User: What chemical problem does a binder face on the molybdopterin cofactor biosynthesis MoaD-related C-terminal domain-containing protein from unclassified Chloroflexota?

Expert: The site mixes greasy side chains with charged and polar groups, so a binder must cover the former without stranding the latter away from water. All structures and outcomes here come from computation, not measurement.

User: The target is: MFQHIYELRSMPLWLLQIYLEEVNGILQENGWYIGPGWRAKIEKMNDFHIGSLSVGQVRLEWWGDEVANKEILPKLEQKMIRAGG

The starting 92-residue minibinder is: SEALKKAKLKKYIAYFKKVAKKFKKLAKDLGDEYGEDVEEIIDLFFENIDEYEEFAEDFDGDDKDEDLLDYLIKQINSLNKLIDELEDDSGS

Predicted starting complex, target first:
């Protein structure tokens, strides 16, 4: 499997959860989302600060086989590009 | 009601847009002190607004809509606080 790491500013954790569910991810008790040929974990990072403005940051750790990275990950990246810039 | 929740969500998205525009104007006056990070955050705010408007059009009244509303309120408060700090620094 191949690893991809994303660090996304101004992305709410709940929105990234929706995106993972839209690509048929199922949340496990250990905190990982599992799908066909892939797994992903999301976590809240420390906020980025500009004075009193607090900008949330989230981290996505993705592991996919060749099929998932070719057919599923681009759909997820397209959603993240909308929210990540 | 579902219609009232949708209208409230659209109102807060529009309010966030106003606050983000005010921040953008103030940030231009600050010059290079904040640099590329501020411009990136401003761009993200406007891209997020587009995403939130799409969510509001597909509104079905579930918990995701309440999560977005809670997020918007917190983000608006945090942004207004920074705006107040910036206006105080430029005042006198």
């Amino acid at each position: 499997m191949f690893q991809h790491i994303y660090e996304l500013r101004s992305m709410p954790l709940w929105l990234l959860q929706i995106y993972l569910e839209e690509v048929n991810g199922i949340l496990q008790e250990n905190g990982w989302y599992i799908g066909p040929g892939w797994r992903a974990k999301i976590e809240k990072m420390n906020d980025f600060h500009i004075g009193s403005l607090s900008v949330g940051q989230v981290r996505l750790e993705w592991w996919g086989d060749e099929v998932a990275n070719k057919e599923i990950l681009p759909k997820l990246e397209q959603k993240m590009i909308r929210a990540g810039g | 009601s579902e219609a009232l929740k949708k209208a409230k969500l659209k109102k807060y998205i529009a309010y966030f847009k106003k606050v983000a525009k005010k921040f953008k104007k103030l940030a231009k006056d600050l010059g290079d002190e904040y640099g590329e990070d501020v411009e990136e955050i401003i761009d993200l705010f406007f891209e997020n607004i587009d995403e939130y408007e799409e969510f509001a059009e597909d509104f079905d009244g579930d918990d995701k809509d309440e999560d977005l509303l809670d997020y918007l309120i917190k983000q608006i408060n945090s942004l207004n606080k920074l705006i107040d700090e910036l206006e105080d620094d430029s005042g006198s």

Mutations are in the binder, and the template is the best design so far. The start has no reliable docked pose. Briefly: D37A+L44A+L79R and binding?

Expert: Predicted to impair it. The mutant also lacks a reliable pose, so contacts cannot explain why. The start remains the template.

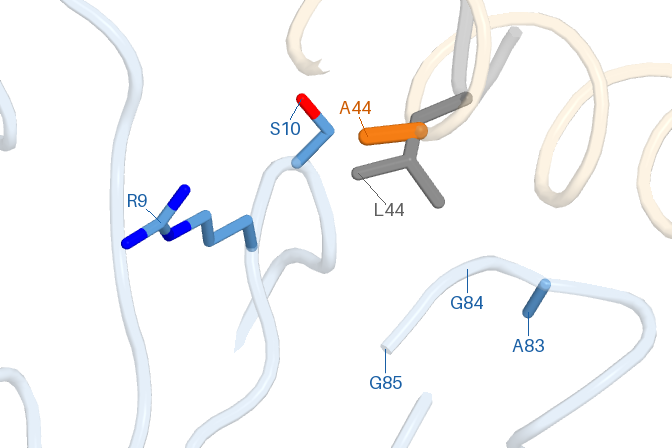
L44A near target Arg9 and Ser10, with the old side chain gray, the new one orange and target residues blue. Only one of the repeated predictions is pictured each time, with dashes for its possible hydrogen bonds; some don't hold up in repeat predictions, and the text doesn't count them.

User: Is F23L+L44E+L82A, again with no settled contacts beforehand, expected to keep, gain or lose binding?

Expert: Likely to gain binding, and it becomes the template. Glu44, in the binder's second helix, forms a salt bridge with target Arg9 and hydrogen-bonds to target Ser10. Leu23 and Ala82 graze target Leu53. Charge pairing plausibly anchors the pose, though no mutation is isolated.

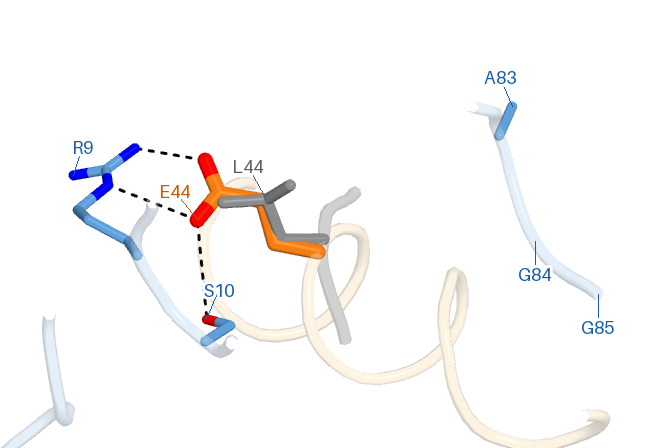
L44E near target Arg9 and Ser10.

User: Glu47 brushes the target's tail from Arg82 onward, Glu51 grazes target Tyr19, and third-helix Leu79 rests on target Leu53. State whether E47R+E51A+L79F is favourable.

Expert: It looks neutral in the prediction, so the template stays. Arg47 lies against target Arg82, Ala51 meets target Leu15, and Phe79 keeps the Leu53 contact. These positions may be tolerant, or the effects may cancel.

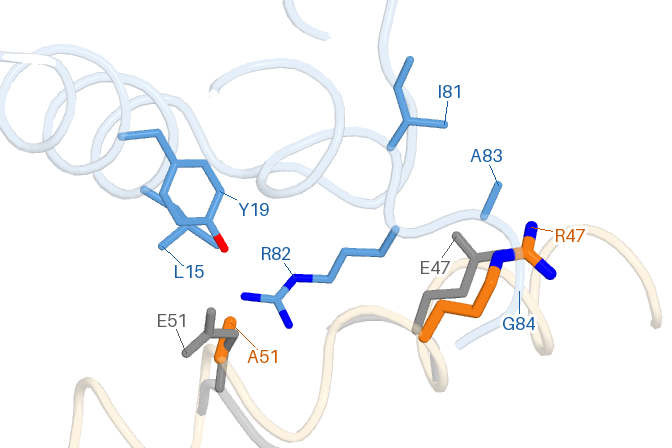
E47R and E51A near target Leu15, Tyr19 and Arg82.

User: Asp37 touches target Ile50, Ile41 nestles among target Arg9, Phe48, Ile50, Leu53 and Val55, and Glu44 pairs with Arg9. Would D37E+I41W+E44I make the binder better?

Expert: Probably not; it is predicted to be far worse, with no dependable pose. Tryptophan may overfill the space around position 41, and isoleucine cannot form the salt bridge. Either could be responsible.

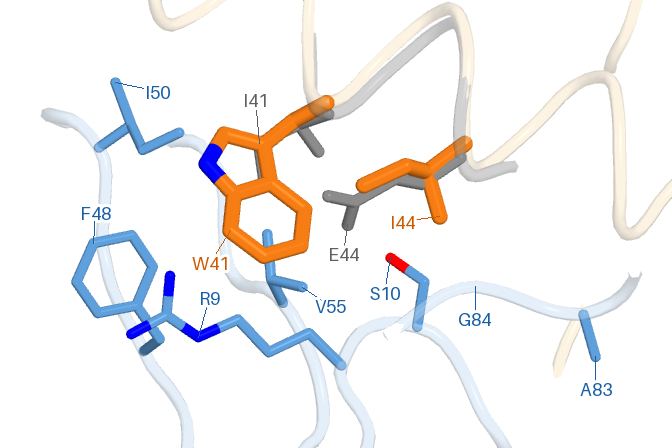
I41W and E44I near target Arg9, Phe48 and Val55.

User: Glu44 holds target Arg9 and Ser10, Phe45 contacts target Ser10 and Val55, and Glu47 skims the target's tail. Briefly: E44L+F45Y+E47T and binding?

Expert: Predicted to impair it. Leu44 shifts to target Gly84, and binder Glu40 also loses its salt bridge to Arg9. Tyr45 keeps only Ser10, while Thr47 hydrogen-bonds to the backbone of target Arg82. That bond probably cannot repay the lost charge pairs.

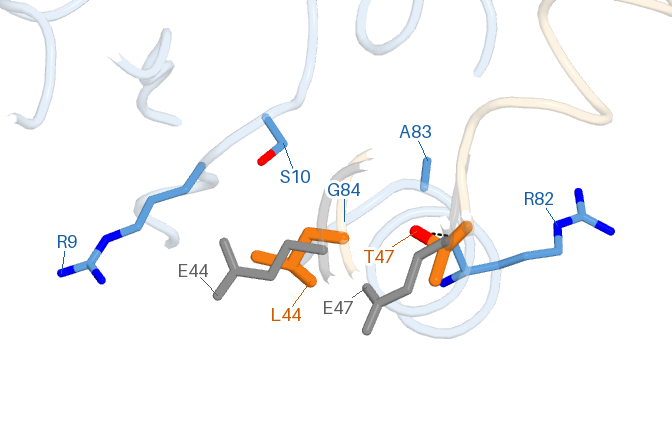
E47T and E44L near target Arg9, Arg82 and Gly84.

User: Besides Glu47 at the tail, Tyr52 covers target Pro12 and Trp14, and Asp67 also touches Trp14. Should E47A+Y52M+D67E keep, gain or lose binding?

Expert: It is expected to keep it, and the template is unchanged. Ala47 contacts target Arg82, Met52 covers the same rings as tyrosine, and Glu67 only grazes Trp14. Nonpolar bulk may be enough at position 52.

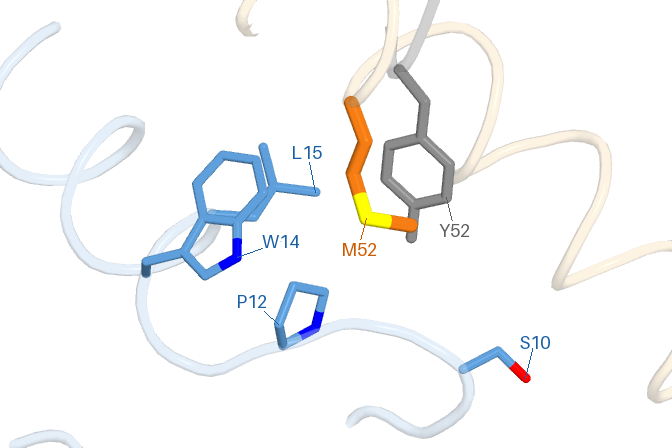
Y52M near target Pro12 and Trp14.

User: In the third helix, Leu68 lies on target Trp14, Tyr71 on target Pro12, and Ser78 hydrogen-bonds to the backbone of target Ser54. State whether L68W+Y71L+S78I is favourable.

Expert: Strongly unfavourable in the prediction, which gives no trustworthy pose. Isoleucine lacks serine's hydroxyl, tryptophan may crowd its neighbours, and leucine offers proline no aromatic face. The three effects cannot be separated.

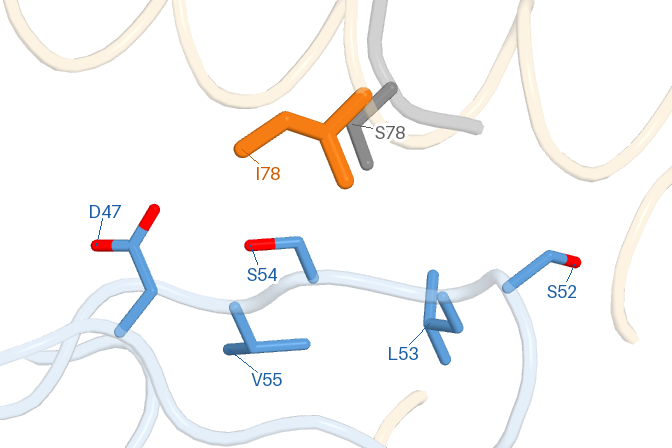
S78I near target Ser52, Leu53 and Ser54.

User: Ile41 sits in the target's greasy cluster around Phe48, while Glu47 and Glu51 touch the target only lightly. Would I41M+E47D+E51D make the binder better?

Expert: Probably not; it is modelled as worse. Yet Met41 keeps isoleucine's partners, Asp47 still brushes the tail, and Asp51 gains a hydrogen bond to target Tyr19 and a salt bridge to target Arg82. Binder Tyr52 leaves target Pro12, but the contacts do not clearly explain the decline.

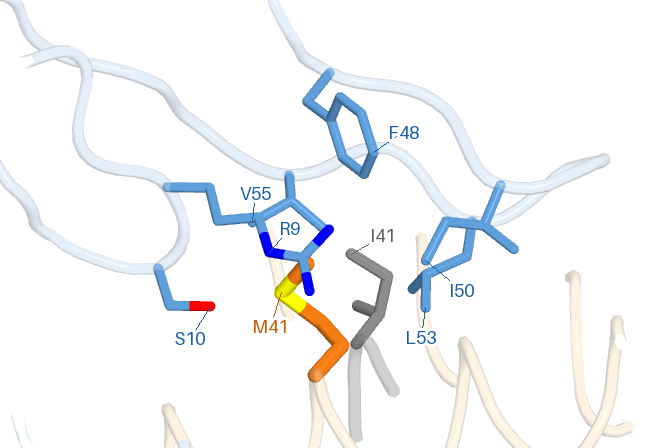
I41M near target Phe48, Leu53 and Val55.

User: Phe55 lies against Trp14, Leu15 and Ile18 on a target helix, Asp58 has no lasting contact, and Lys81 rests on target Ser52. Briefly: F55L+D58T+K81A and binding?

Expert: Predicted to improve it greatly, making this the template. Leu55 keeps Trp14 and Ile18, Thr58 stays free, Ala81 grazes Ser52, and binder Glu51 now reaches Leu15. Smaller side chains may let the helices seat better, but credit belongs to the set.

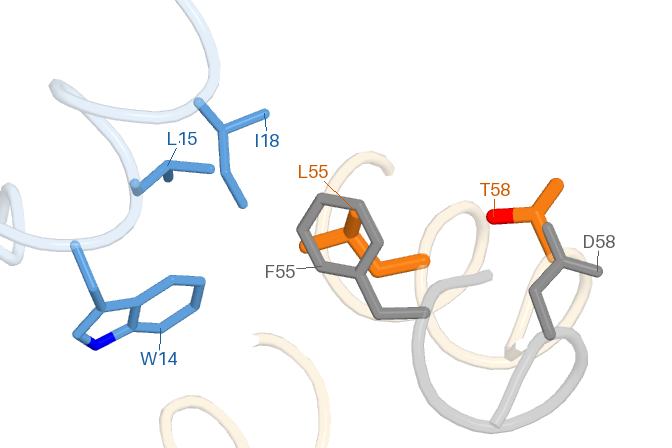
F55L and D58T near target Trp14, Leu15 and Ile18.

User: Asn48 hydrogen-bonds to the backbone of target Ser10, while Ala20 and Glu54 have no steady partner. Is A20L+N48V+E54Y expected to keep, gain or lose binding?

Expert: Likely to lose binding. Val48 trades that bond for contact with target Ala83, and binder Ser78 loses its bond to the backbone of target Ser52. Leu20 and Tyr54 do not engage the target but could act indirectly, so valine cannot be singled out.

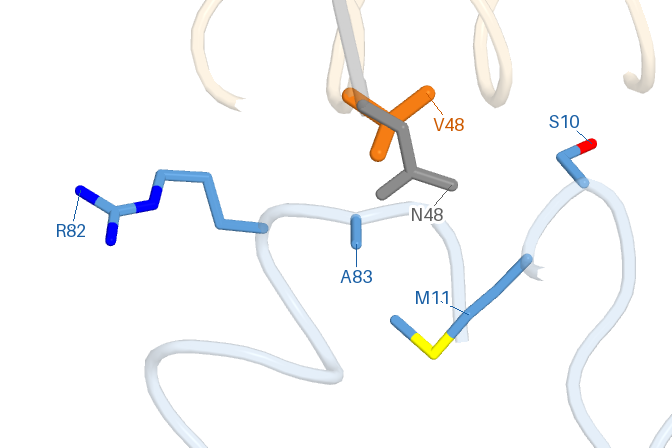
N48V near target Ser10 and Ala83.

User: First-helix Leu23 now rests on target Leu53, Val38 on target Ile50, and Phe46 has no steady target contact. State whether L23T+V38T+F46E is favourable.

Expert: Very unfavourable, by prediction. Thr23 loses its contact, Thr38 only skims Ile50 and Leu53, and Glu46 finds no partner. Polar groups probably suit this greasy patch poorly, and losing Phe46 may loosen the binder's own fold.

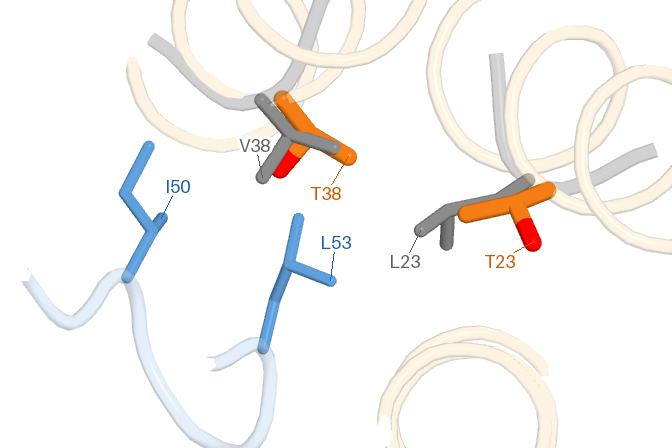
V38T and L23T near target Ile50 and Leu53.

User: Phe45 touches target Ser10 and Val55. Ser78 bonds to the target backbone at Ser52 and Ser54, and Glu85 to both backbone and side chain of Ser52. Would F45Y+S78N+E85D make the binder better?

Expert: Probably not; the prediction is worse. Tyr45 again loses Val55, and both Asn78 and Asp85 give up the backbone of Ser52. Hydrogen bonds depend on reach and angle, so even these conservative swaps may misplace them.

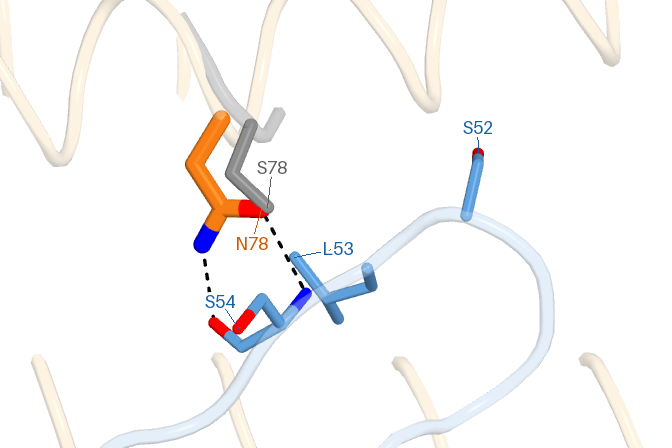
S78N near target Ser52 and Ser54.

User: Leu23 contacts target Leu53, Asn48 the backbone of target Ser10, and Leu55 target Trp14 and Ile18. Briefly: L23E+N48D+L55G and binding?

Expert: Predicted to impair it severely, leaving no credible pose. Glutamate brings charge to a greasy spot, aspartate cannot donate asparagine's hydrogen bond, and glycine removes packing and tends to destabilise helices. Any could contribute.

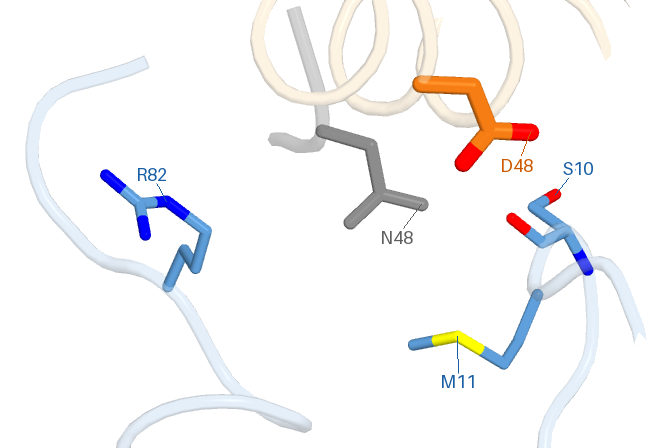
N48D, laid onto the template's pose, near target Ser10 and Met11.

User: Phe45 and Asn48 both meet target Ser10, and Asp62, in a loop, has no steady contact. Should F45I+N48V+D62M keep, gain or lose binding?

Expert: It is expected to gain binding and becomes the template. Ile45 only grazes Ser10, Val48 now packs against target Pro12 and Leu15, and Met62 reaches target Ile18. Broader nonpolar coverage probably helps. N48V also appears in an earlier, poorer mutant, so its value may depend on its neighbours.

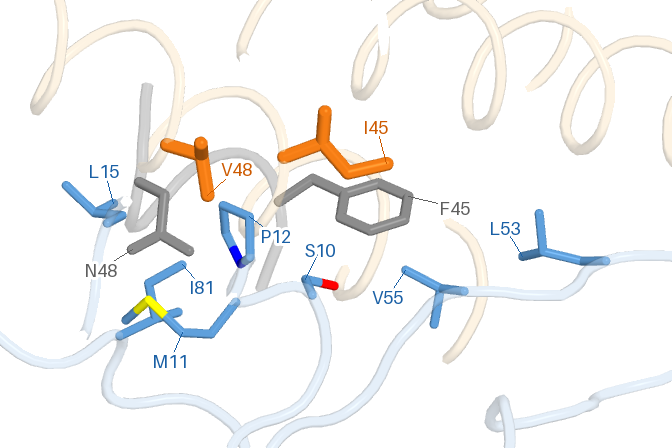
N48V and F45I near target Ser10, Pro12 and Leu15.

User: Tyr71 lies on target Pro12 and now bonds to the backbone of target Ser10, while Lys10 and Asp70 of the binder have no steady partners. State whether K10Y+D70N+Y71T is favourable.

Expert: Unfavourable in the prediction. Tyr10 and Asn70 remain unengaged. Thr71 keeps Pro12 but bonds to target Trp14 instead, and binder Glu44 also loses Ser10. Threonine is probably too short to replace tyrosine here.

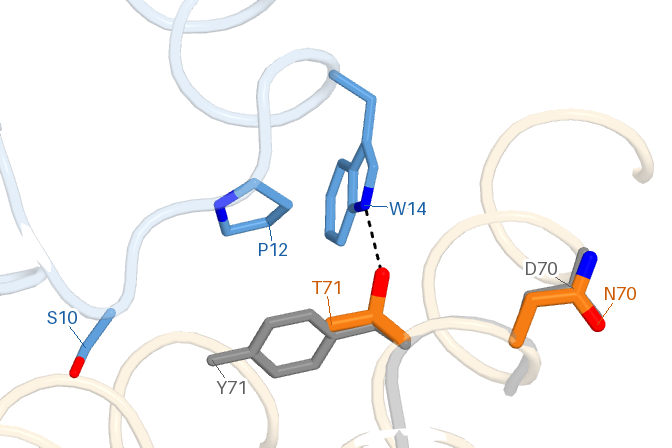
Y71T and D70N near target Ser10, Pro12 and Trp14.

User: Ile41 contacts target Arg9, Phe48, Leu53 and Val55, Leu68 target Trp14, and Tyr71 target Ser10 and Pro12. Would I41Y+L68M+Y71T make the binder better?

Expert: Probably not; it is predicted to be far worse. Tyr41 loses Arg9 and Phe48, Met68 keeps Trp14, and Thr71 behaves as before. The steeper decline than in the previous Y71T mutant suggests that a ring fits badly at 41, though the other mutations differ too.

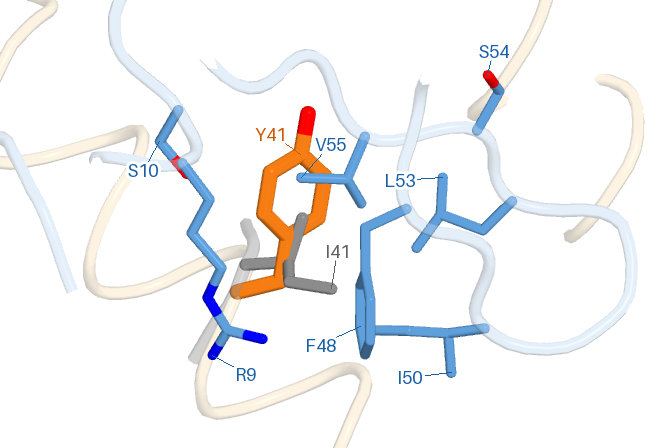
I41Y near target Arg9, Phe48, Leu53 and Val55.

User: Which design is best overall?

Expert: The one carrying F23L+L44E+L82A, F55L+D58T+K81A and F45I+N48V+D62M. Its predicted binding is far better than the start's, and its interface is confidently modelled.

Its sequence is: SEALKKAKLKKYIAYFKKVAKKLKKLAKDLGDEYGEDVEEIIDEIFEVIDEYEELAETFDGMDKDEDLLDYLIKQINSLNAAIDELEDDSGS

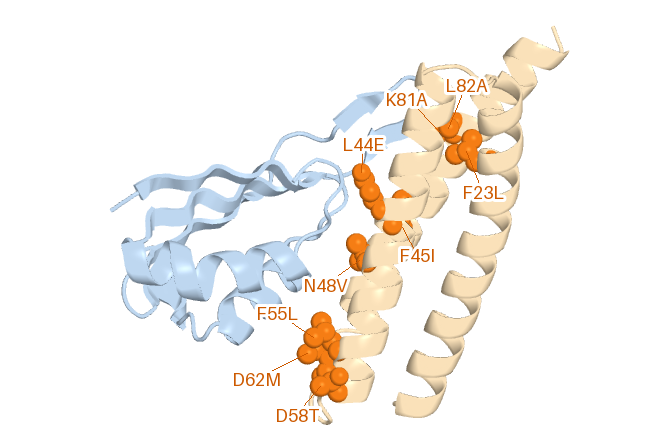
The final complex, with the target pale blue, the binder pale orange and side chains that differ from the start as orange spheres.

User: What does this target want from a binder?

Expert: The predictions favour nonpolar cover for two patches, although every lesson comes from grouped mutations. Around target Phe48, Ile50, Leu53 and Val55, they favour compact, branched Ile41 and Val38, supported by Tyr34, Leu79 and Ala82. Around target Pro12, Trp14, Leu15 and Ile18, they favour hydrophobic Val48, Tyr52, Leu55, Met62 and Leu68.

They also favour precisely placed polar partners: Glu40 and Glu44 for target Arg9, Tyr71 for the backbone of target Ser10, and Ser78 and Glu85 for target Ser54 and Ser52. Binder position 47 appears fairly tolerant.

They argue against aromatic bulk at binder position 41, losing the acid at 44, polar residues at 23 and 38, glycine at 55, and changing the reach of the hydrogen-bonding side chains at 71, 78 and 85.